The surface this binder covered was made almost entirely of loops, rich in glycine and proline, with an acidic stretch on one side and lysines and arginines on the other. It belonged to a bacterial protein of the septum formation initiator family.

The target had this sequence: MAEDPMEDAVTIEKLLGRKPQGKYEVAVRRVDGTPRVIKNAPFLDDGTPMPTTYWLVDPEDRLRISRLESTGAIDEAETEIGLDRLNESHLHYEEERNKAIGKDHKGPRPSGGVGGTRRGIKCLHAHYAWFLAGGNDPVGVWIENRLKIDKEINKWTQL

The starting design was a 64-residue minibinder: QRLTFNDFTDEETREFYRFMRERMRERNGAAADDRDDDDLFDGYDPDWYRDALREFQEYRRRRQ

Folding the sequences together gives this model.
Amino acid sequence: MAEDPMEDAVTIEKLLGRKPQGKYEVAVRRVDGTPRVIKNAPFLDDGTPMPTTYWLVDPEDRLRISRLESTGAIDEAETEIGLDRLNESHLHYEEERNKAIGKDHKGPRPSGGVGGTRRGIKCLHAHYAWFLAGGNDPVGVWIENRLKIDKEINKWTQL
Amino acid sequence: QRLTFNDFTDEETREFYRFMRERMRERNGAAADDRDDDDLFDGYDPDWYRDALREFQEYRRRRQ
Repeated sequence: MAEDPMEDAVTIEKLLGRKPQGKYEVAVRRVDGTPRVIKNAPFLDDGTPMPTTYWLVDPEDRLRISRLESTGAIDEAETEIGLDRLNESHLHYEEERNKAIGKDHKGPRPSGGVGGTRRGIKCLHAHYAWFLAGGNDPVGVWIENRLKIDKEINKWTQL
Repeated sequence: QRLTFNDFTDEETREFYRFMRERMRERNGAAADDRDDDDLFDGYDPDWYRDALREFQEYRRRRQ
């Protein structure tokens, strides 16, 4: 059970391939304790807006989501879910993120919902990260169901 | 001296949004004039904000 912030920081830098430029905390861990999702502050250390609250840092998850995206899943998910439900999801994401922004903050604020957008799906990684962290996101549910189906197909086709 | 977003006053923030609206108008035409400030950055990530800041700093320097 690795709850040492220094050990987490070394691991996360390795997983991201770079040092994070803002404050974060680990939001989701694998069973073995390694970070799976991090929650970012709404600003980087230099004050740059950071619209994406949740990052998927687990390499296995990132690979599975990237493969899913390569099949045209973003367009498929948008079609099946619909823009109205997506707009509601983006608003909830934005509301959660903005609660961490001080009332007297000066300077530009982060804009948009998941992935910094209010319309459609920018990337599945951001949605899945939010879903894993407990977000009520129809895209996250859609992704989870698709990943379950792929796992069952692979179980029967592998020799 | 490098200006960061941490150094912004309310007036600099308003100036930045005006600059960004004009930059968007040059790229997208008059439709950008009708957007709220919050909508100008829809779909953009931190690297885009940093690029915009560099351009804003150049813009301010060139005005005088």

All structures and binding effects were computed, and none was tested experimentally.

At the outset, the binder's Phe5, Phe8, Thr13, Phe16 and Tyr17 gathered around target Pro108. Binder Asp42 and Gly43 met the loop around target Thr117, while the third helix brought binder Pro46, Tyr49 and Arg50 against the segment from target Leu44 to Pro51. Each mutant was built from the best design so far, the parent, and compared with it.

D51E improved predicted binding and became the parent. Neither acid made a steady target contact from this spot in the third helix. Binder Tyr49 gained a hydrogen bond to the backbone of target Ser111, so the benefit may have been indirect, perhaps because glutamate suits helices better than aspartate.

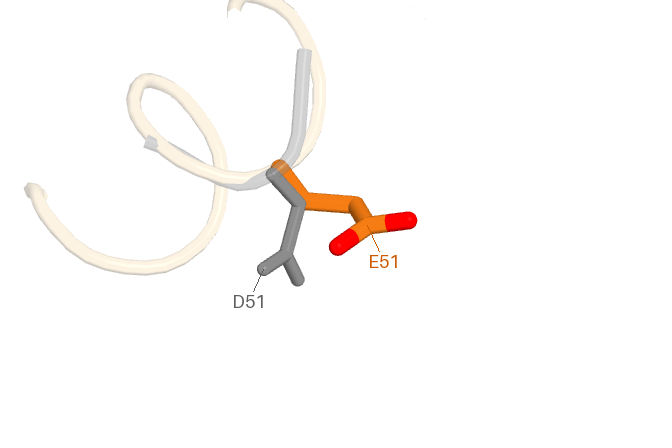
D51E has no target residue near enough to draw; close-ups show old side chains gray, new ones orange and target residues blue. Throughout, dashed lines are the polar contacts of just the one model drawn; the text follows the consensus of the predictions, so the two can differ.

T9I+D38E ranked far worse, and no reliable complex emerged. In the binder's loops, Thr9 had only grazed target Lys106, whereas Asp38 had formed a salt bridge with target Arg118, close to the like-charged Glu94. A longer acid might have fitted poorly between those charges, but either mutation could have been responsible.

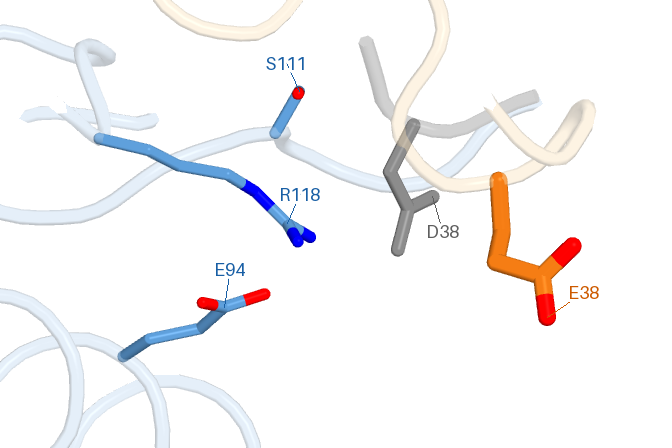
D38E, overlaid on the parent's pose, with target Glu94, Ser111 and Arg118.

With D10G+G43L, predicted binding fell sharply. Removing the side chain at binder position 10, in the first helix, left little contact with target Lys106. Binder Gly43 had hydrogen-bonded through its backbone to target Gly116 and Lys122, which leucine merely brushed. The neighboring binder Asp42 also lost its bond to target Thr117, suggesting that this loop needed glycine's close approach.

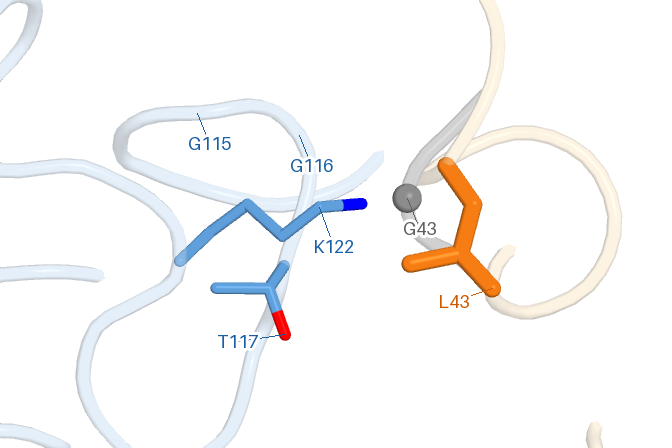
G43L beside target Gly116, Thr117 and Lys122.

F8M on its own ranked much worse. The binder's phenylalanine had lain against target Gly107 and Pro108, and methionine kept only the proline contact. A flat ring probably covered that exposed backbone better than a flexible chain could.

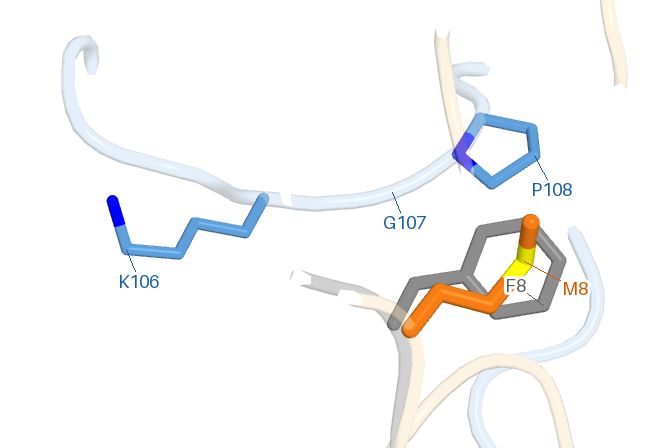
F8M with target Lys106, Gly107 and Pro108.

F16M+D39Q greatly reduced predicted binding and gave no dependable pose. It removed the first-helix ring of binder Phe16 from target Pro108 and neutralized binder Asp39, a salt-bridge partner of target Arg118. Either loss might have been enough.

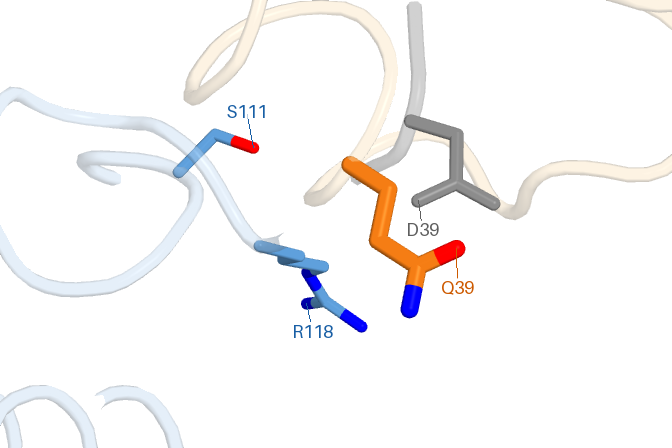
D39Q, placed on the parent's pose, near target Ser111 and Arg118.

Y17I+D42Q likewise ranked far below the parent, with its placement uncertain. Binder Tyr17 had been another ring against target Pro108, and binder Asp42 had hydrogen-bonded to target Thr117 and the backbone of Arg118. Glutamine can form hydrogen bonds too, but its extra length and missing charge may have been a poor match.

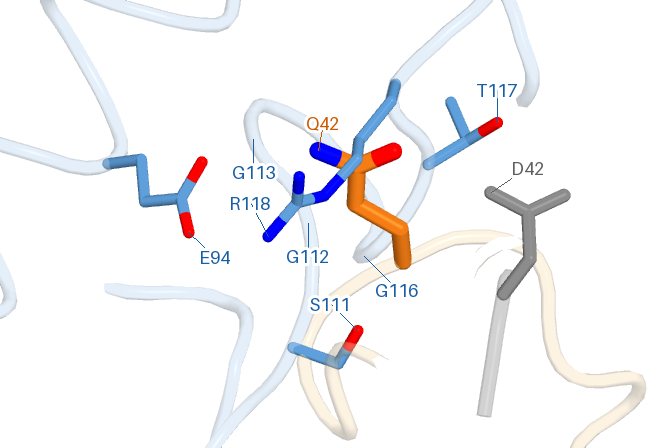
D42Q, superimposed on the parent's pose, among target Ser111, Thr117 and Arg118.

F41Y reduced predicted binding. Binder Phe41 had only skimmed target Ser111 and Gly116, and tyrosine made no lasting contact. Nearby, binder Asp38 lost its bonds to target Ser111 and Arg118, so the added hydroxyl may have unsettled the binder's acidic loop.

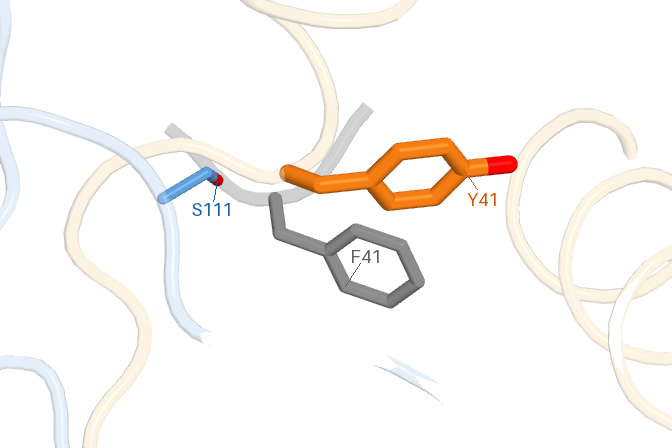
F41Y next to target Ser111.

F8N ranked far worse, and the complex could not be modeled with confidence. Small, polar asparagine presumably offered even less cover for target Gly107 and Pro108 than methionine had.

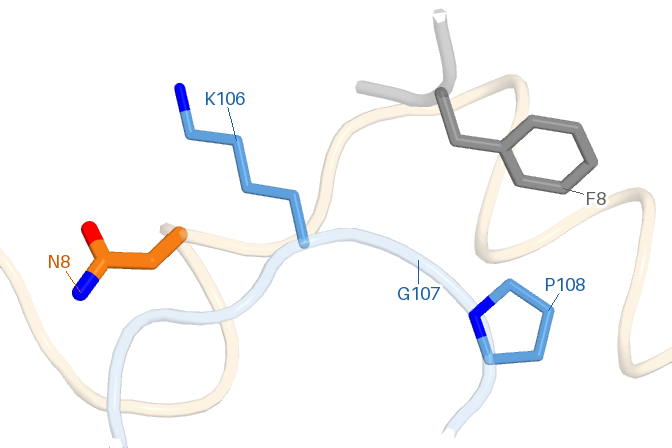
F8N, shown on the parent's pose, with target Lys106, Gly107 and Pro108.

For Y49F, predicted binding was reduced. Binder Tyr49 had rested against target Pro49 and Pro51 while hydrogen-bonding to the backbone of Ser111. Phenylalanine kept only the contact with target Pro49, and binder Asp38 lost its salt bridge. The hydroxyl seemed to help the third helix span separate target loops.

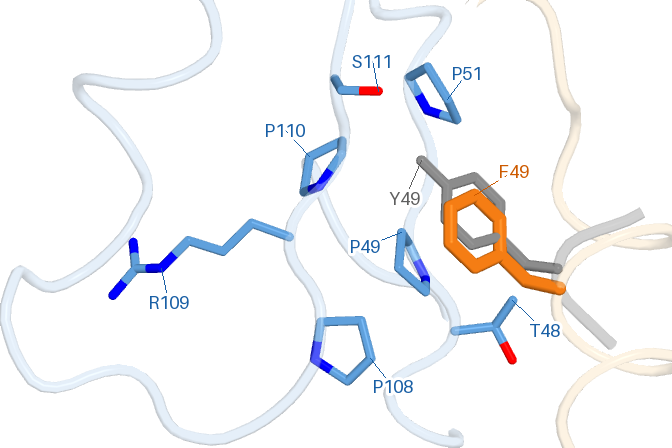
Y49F with target Pro49, Pro51 and Ser111.

T13Q+F41N ranked much worse and yielded no trustworthy pose. Binder Thr13 had sat against target Gly107, where a longer side chain might not fit, while asparagine made a hydrophobic binder loop position polar. Their effects could not be separated.

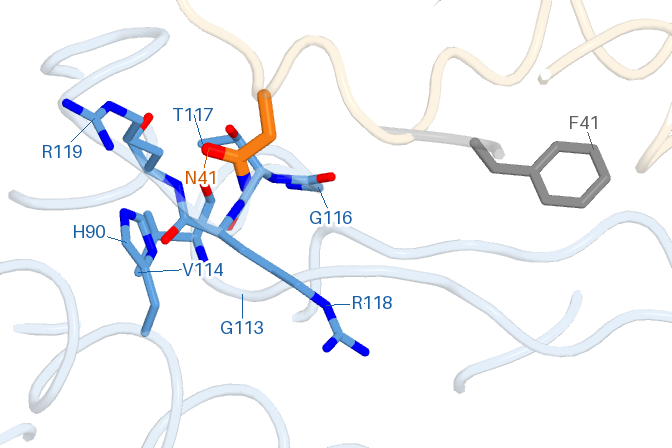
F41N, laid over the parent's pose, near target Gly116, Thr117 and Arg118.

P46M brought a large drop in predicted binding. Methionine kept the binder proline's contacts with target Leu44 and Met50 and even reached target Trp55, yet binder Tyr49 lost its bond to target Ser111. Proline's compact, rigid ring may have seated the third helix in a way that extra hydrophobic contact could not replace.

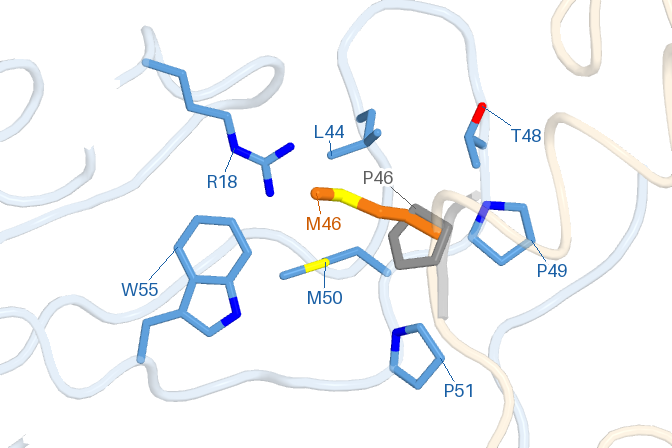
P46M with target Leu44, Met50 and Trp55.

Y17S+D45G also ranked far worse. Serine no longer reached target Pro108, while binder position 45 traded a faint contact with target Lys122 for one with Pro51. Binder Asp38 lost its salt bridge too. The missing ring was a plausible cause, though glycine could also have loosened the loop.

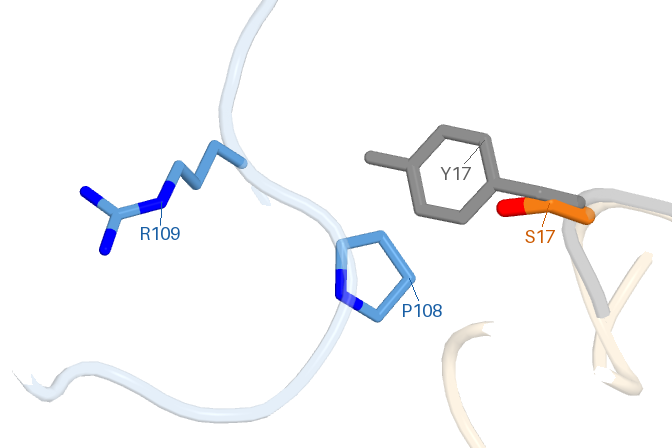
Y17S beside target Pro108 and Arg109.

Y49K strongly reduced predicted binding, and the binder shifted. Lysine lay against target Thr48, giving up the tyrosine's contacts with target Pro49, Pro51 and Ser111. A new salt bridge between binder Asp39 and target Lys122 did not compensate. Set beside the milder Y49F result, this suggested that the ring mattered as well as the hydroxyl.

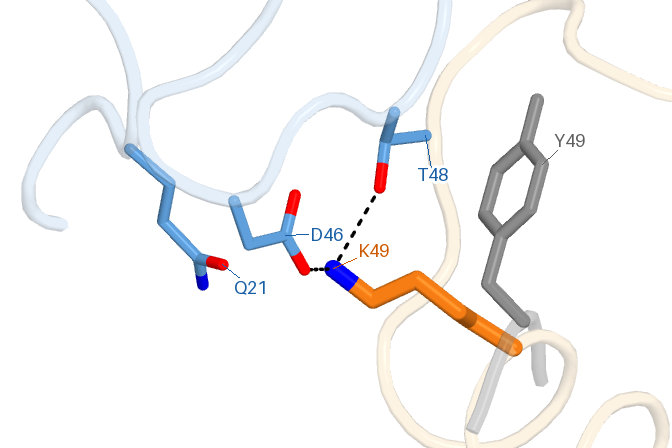
Y49K, with the parent laid onto the new pose, near target Gln21, Asp46 and Thr48.

D10R+R50M ranked far lower, without a credible pose. Binder Arg50 had hydrogen-bonded to target Gln21 and Thr48 and paired with target Asp46, a role methionine could not fill. The other mutation put a positive charge near target Lys106, so both may have hurt.

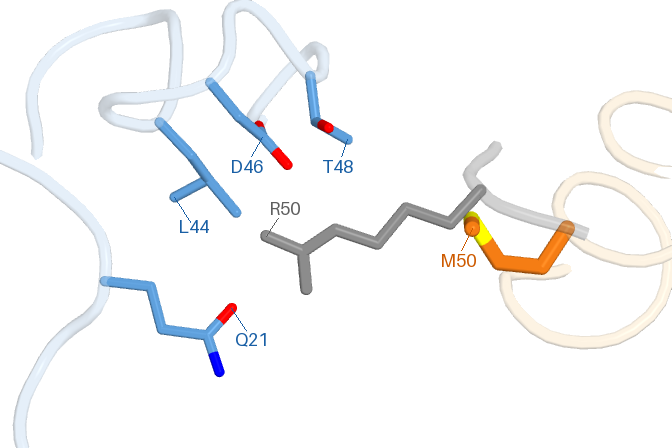
R50M, set on the parent's pose, with target Gln21, Asp46 and Thr48.

With F8L+F16L, predicted binding was greatly reduced. Binder Leu8 made no steady contact, Leu16 scarcely reached target Pro108, and binder Tyr17 lost its hold on that proline. Hydrophobicity alone apparently could not replace the aromatic faces.

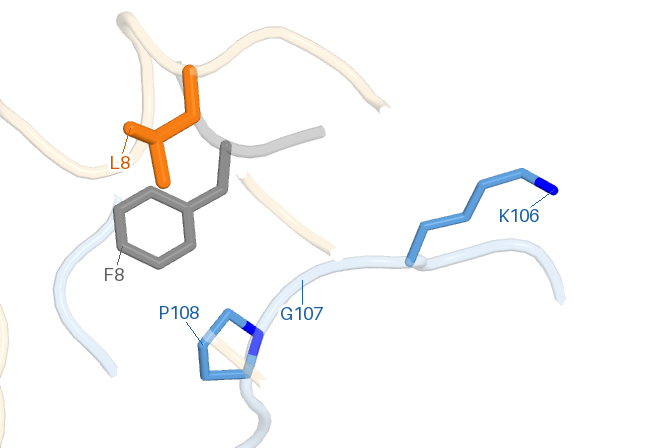
F8L near target Lys106, Gly107 and Pro108.

D39Y+G43S ranked worse. Tyrosine replaced the salt bridge to target Arg118 with a glancing contact, and serine lost the glycine's backbone bonds to target Gly116 and Lys122. Binder Asp42 also let go of target Thr117. As with leucine, a side chain at position 43 came with a disrupted loop, although neither was tested alone.

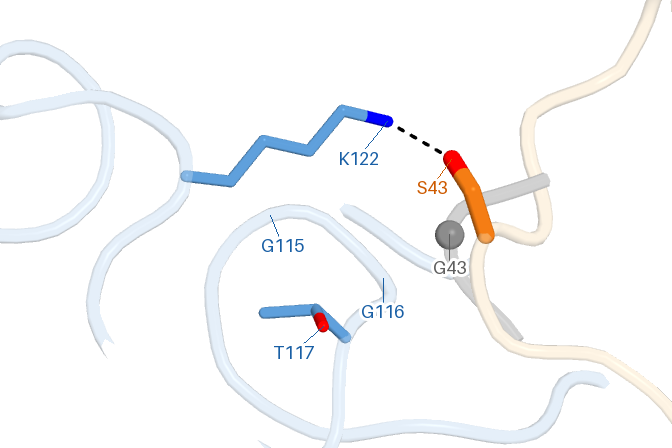
G43S with target Gly116, Thr117 and Lys122.

F5V cut predicted binding steeply and left the pose unresolved. From the binder's opening loop, Phe5 had bridged target Gly47, Thr48 and Pro49 on one side and Pro108 on the other. Valine was probably too short to span that gap.

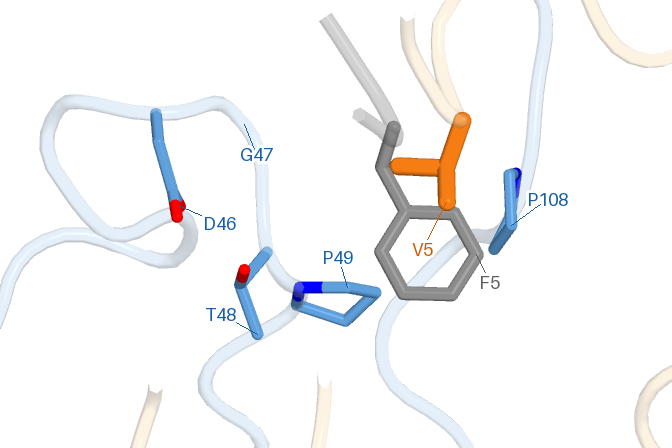
F5V, overlaid on the parent's pose, with target Gly47, Thr48, Pro49 and Pro108.

D36P+F41L ranked better and became the new parent. Binder position 36 made no steady contact before or after, and Leu41 skimmed target Ser111 and Gly116 just as phenylalanine had. Binder Thr13 gained contact with target Pro108, but so had several poorer mutants, leaving the improvement unexplained by contacts. Proline may have stiffened the loop, or leucine may have fitted it better.

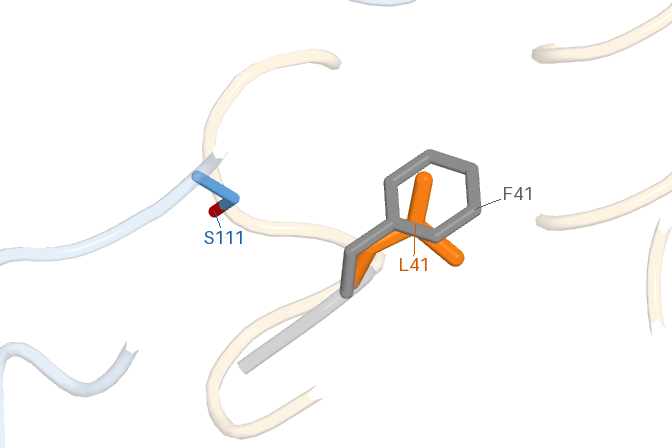
F41L next to target Ser111.

D10E+A52G reduced predicted binding substantially. In the new parent, binder Asp10 formed a salt bridge with target Lys106, whereas glutamate only leaned against it. Binder position 52 made no steady contact, but glycine may have weakened the third helix, where Tyr49 lost its bond to target Ser111.

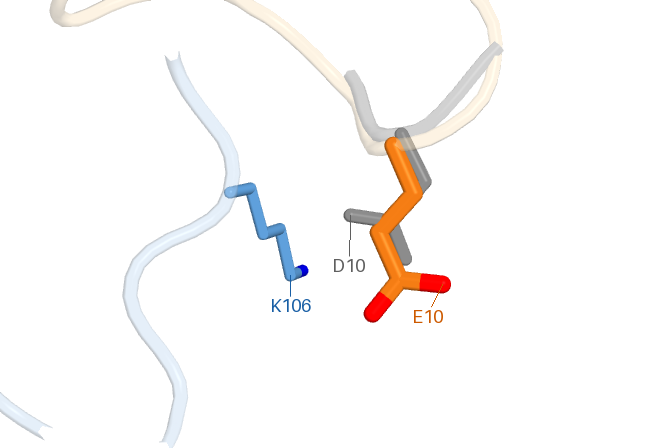
D10E beside target Lys106.

The best design overall carried D51E+D36P+F41L. It ranked far better than the start and had a confidently predicted interface, although none of its mutations made more than a light target contact.

Its sequence was: QRLTFNDFTDEETREFYRFMRERMRERNGAAADDRPDDDLLDGYDPDWYREALREFQEYRRRRQ

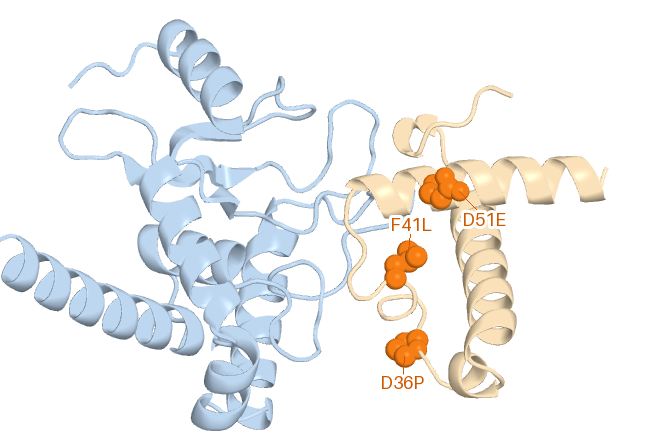
The final complex, with the target pale blue, the binder pale orange and side chains that differ from the start as orange spheres.

Taken together, the predictions favored aromatic rings against the target's prolines and exposed backbone. Single mutations supported binder Phe5 and Phe8 around target Pro108, and binder Tyr49, with its hydroxyl, between target Pro49 and Ser111. They also supported a compact proline at binder position 46, against target Leu44 and Met50.

Evidence from paired mutations was less certain. It favored keeping the binder's Phe16, Tyr17 and small Thr13 near target Pro108, its aspartates at 38, 39 and 42 facing target Thr117 to Arg119, and Gly43 for backbone bonding. It also favored binder Asp10 opposite target Lys106 and binder Arg50 opposite target Asp46.

The changes to avoid, by these predictions, were stripping the rings at the interface, neutralizing or lengthening those acids, adding a side chain at position 43, and making position 41 more polar. The modeled gains came at the margins, with that core left intact.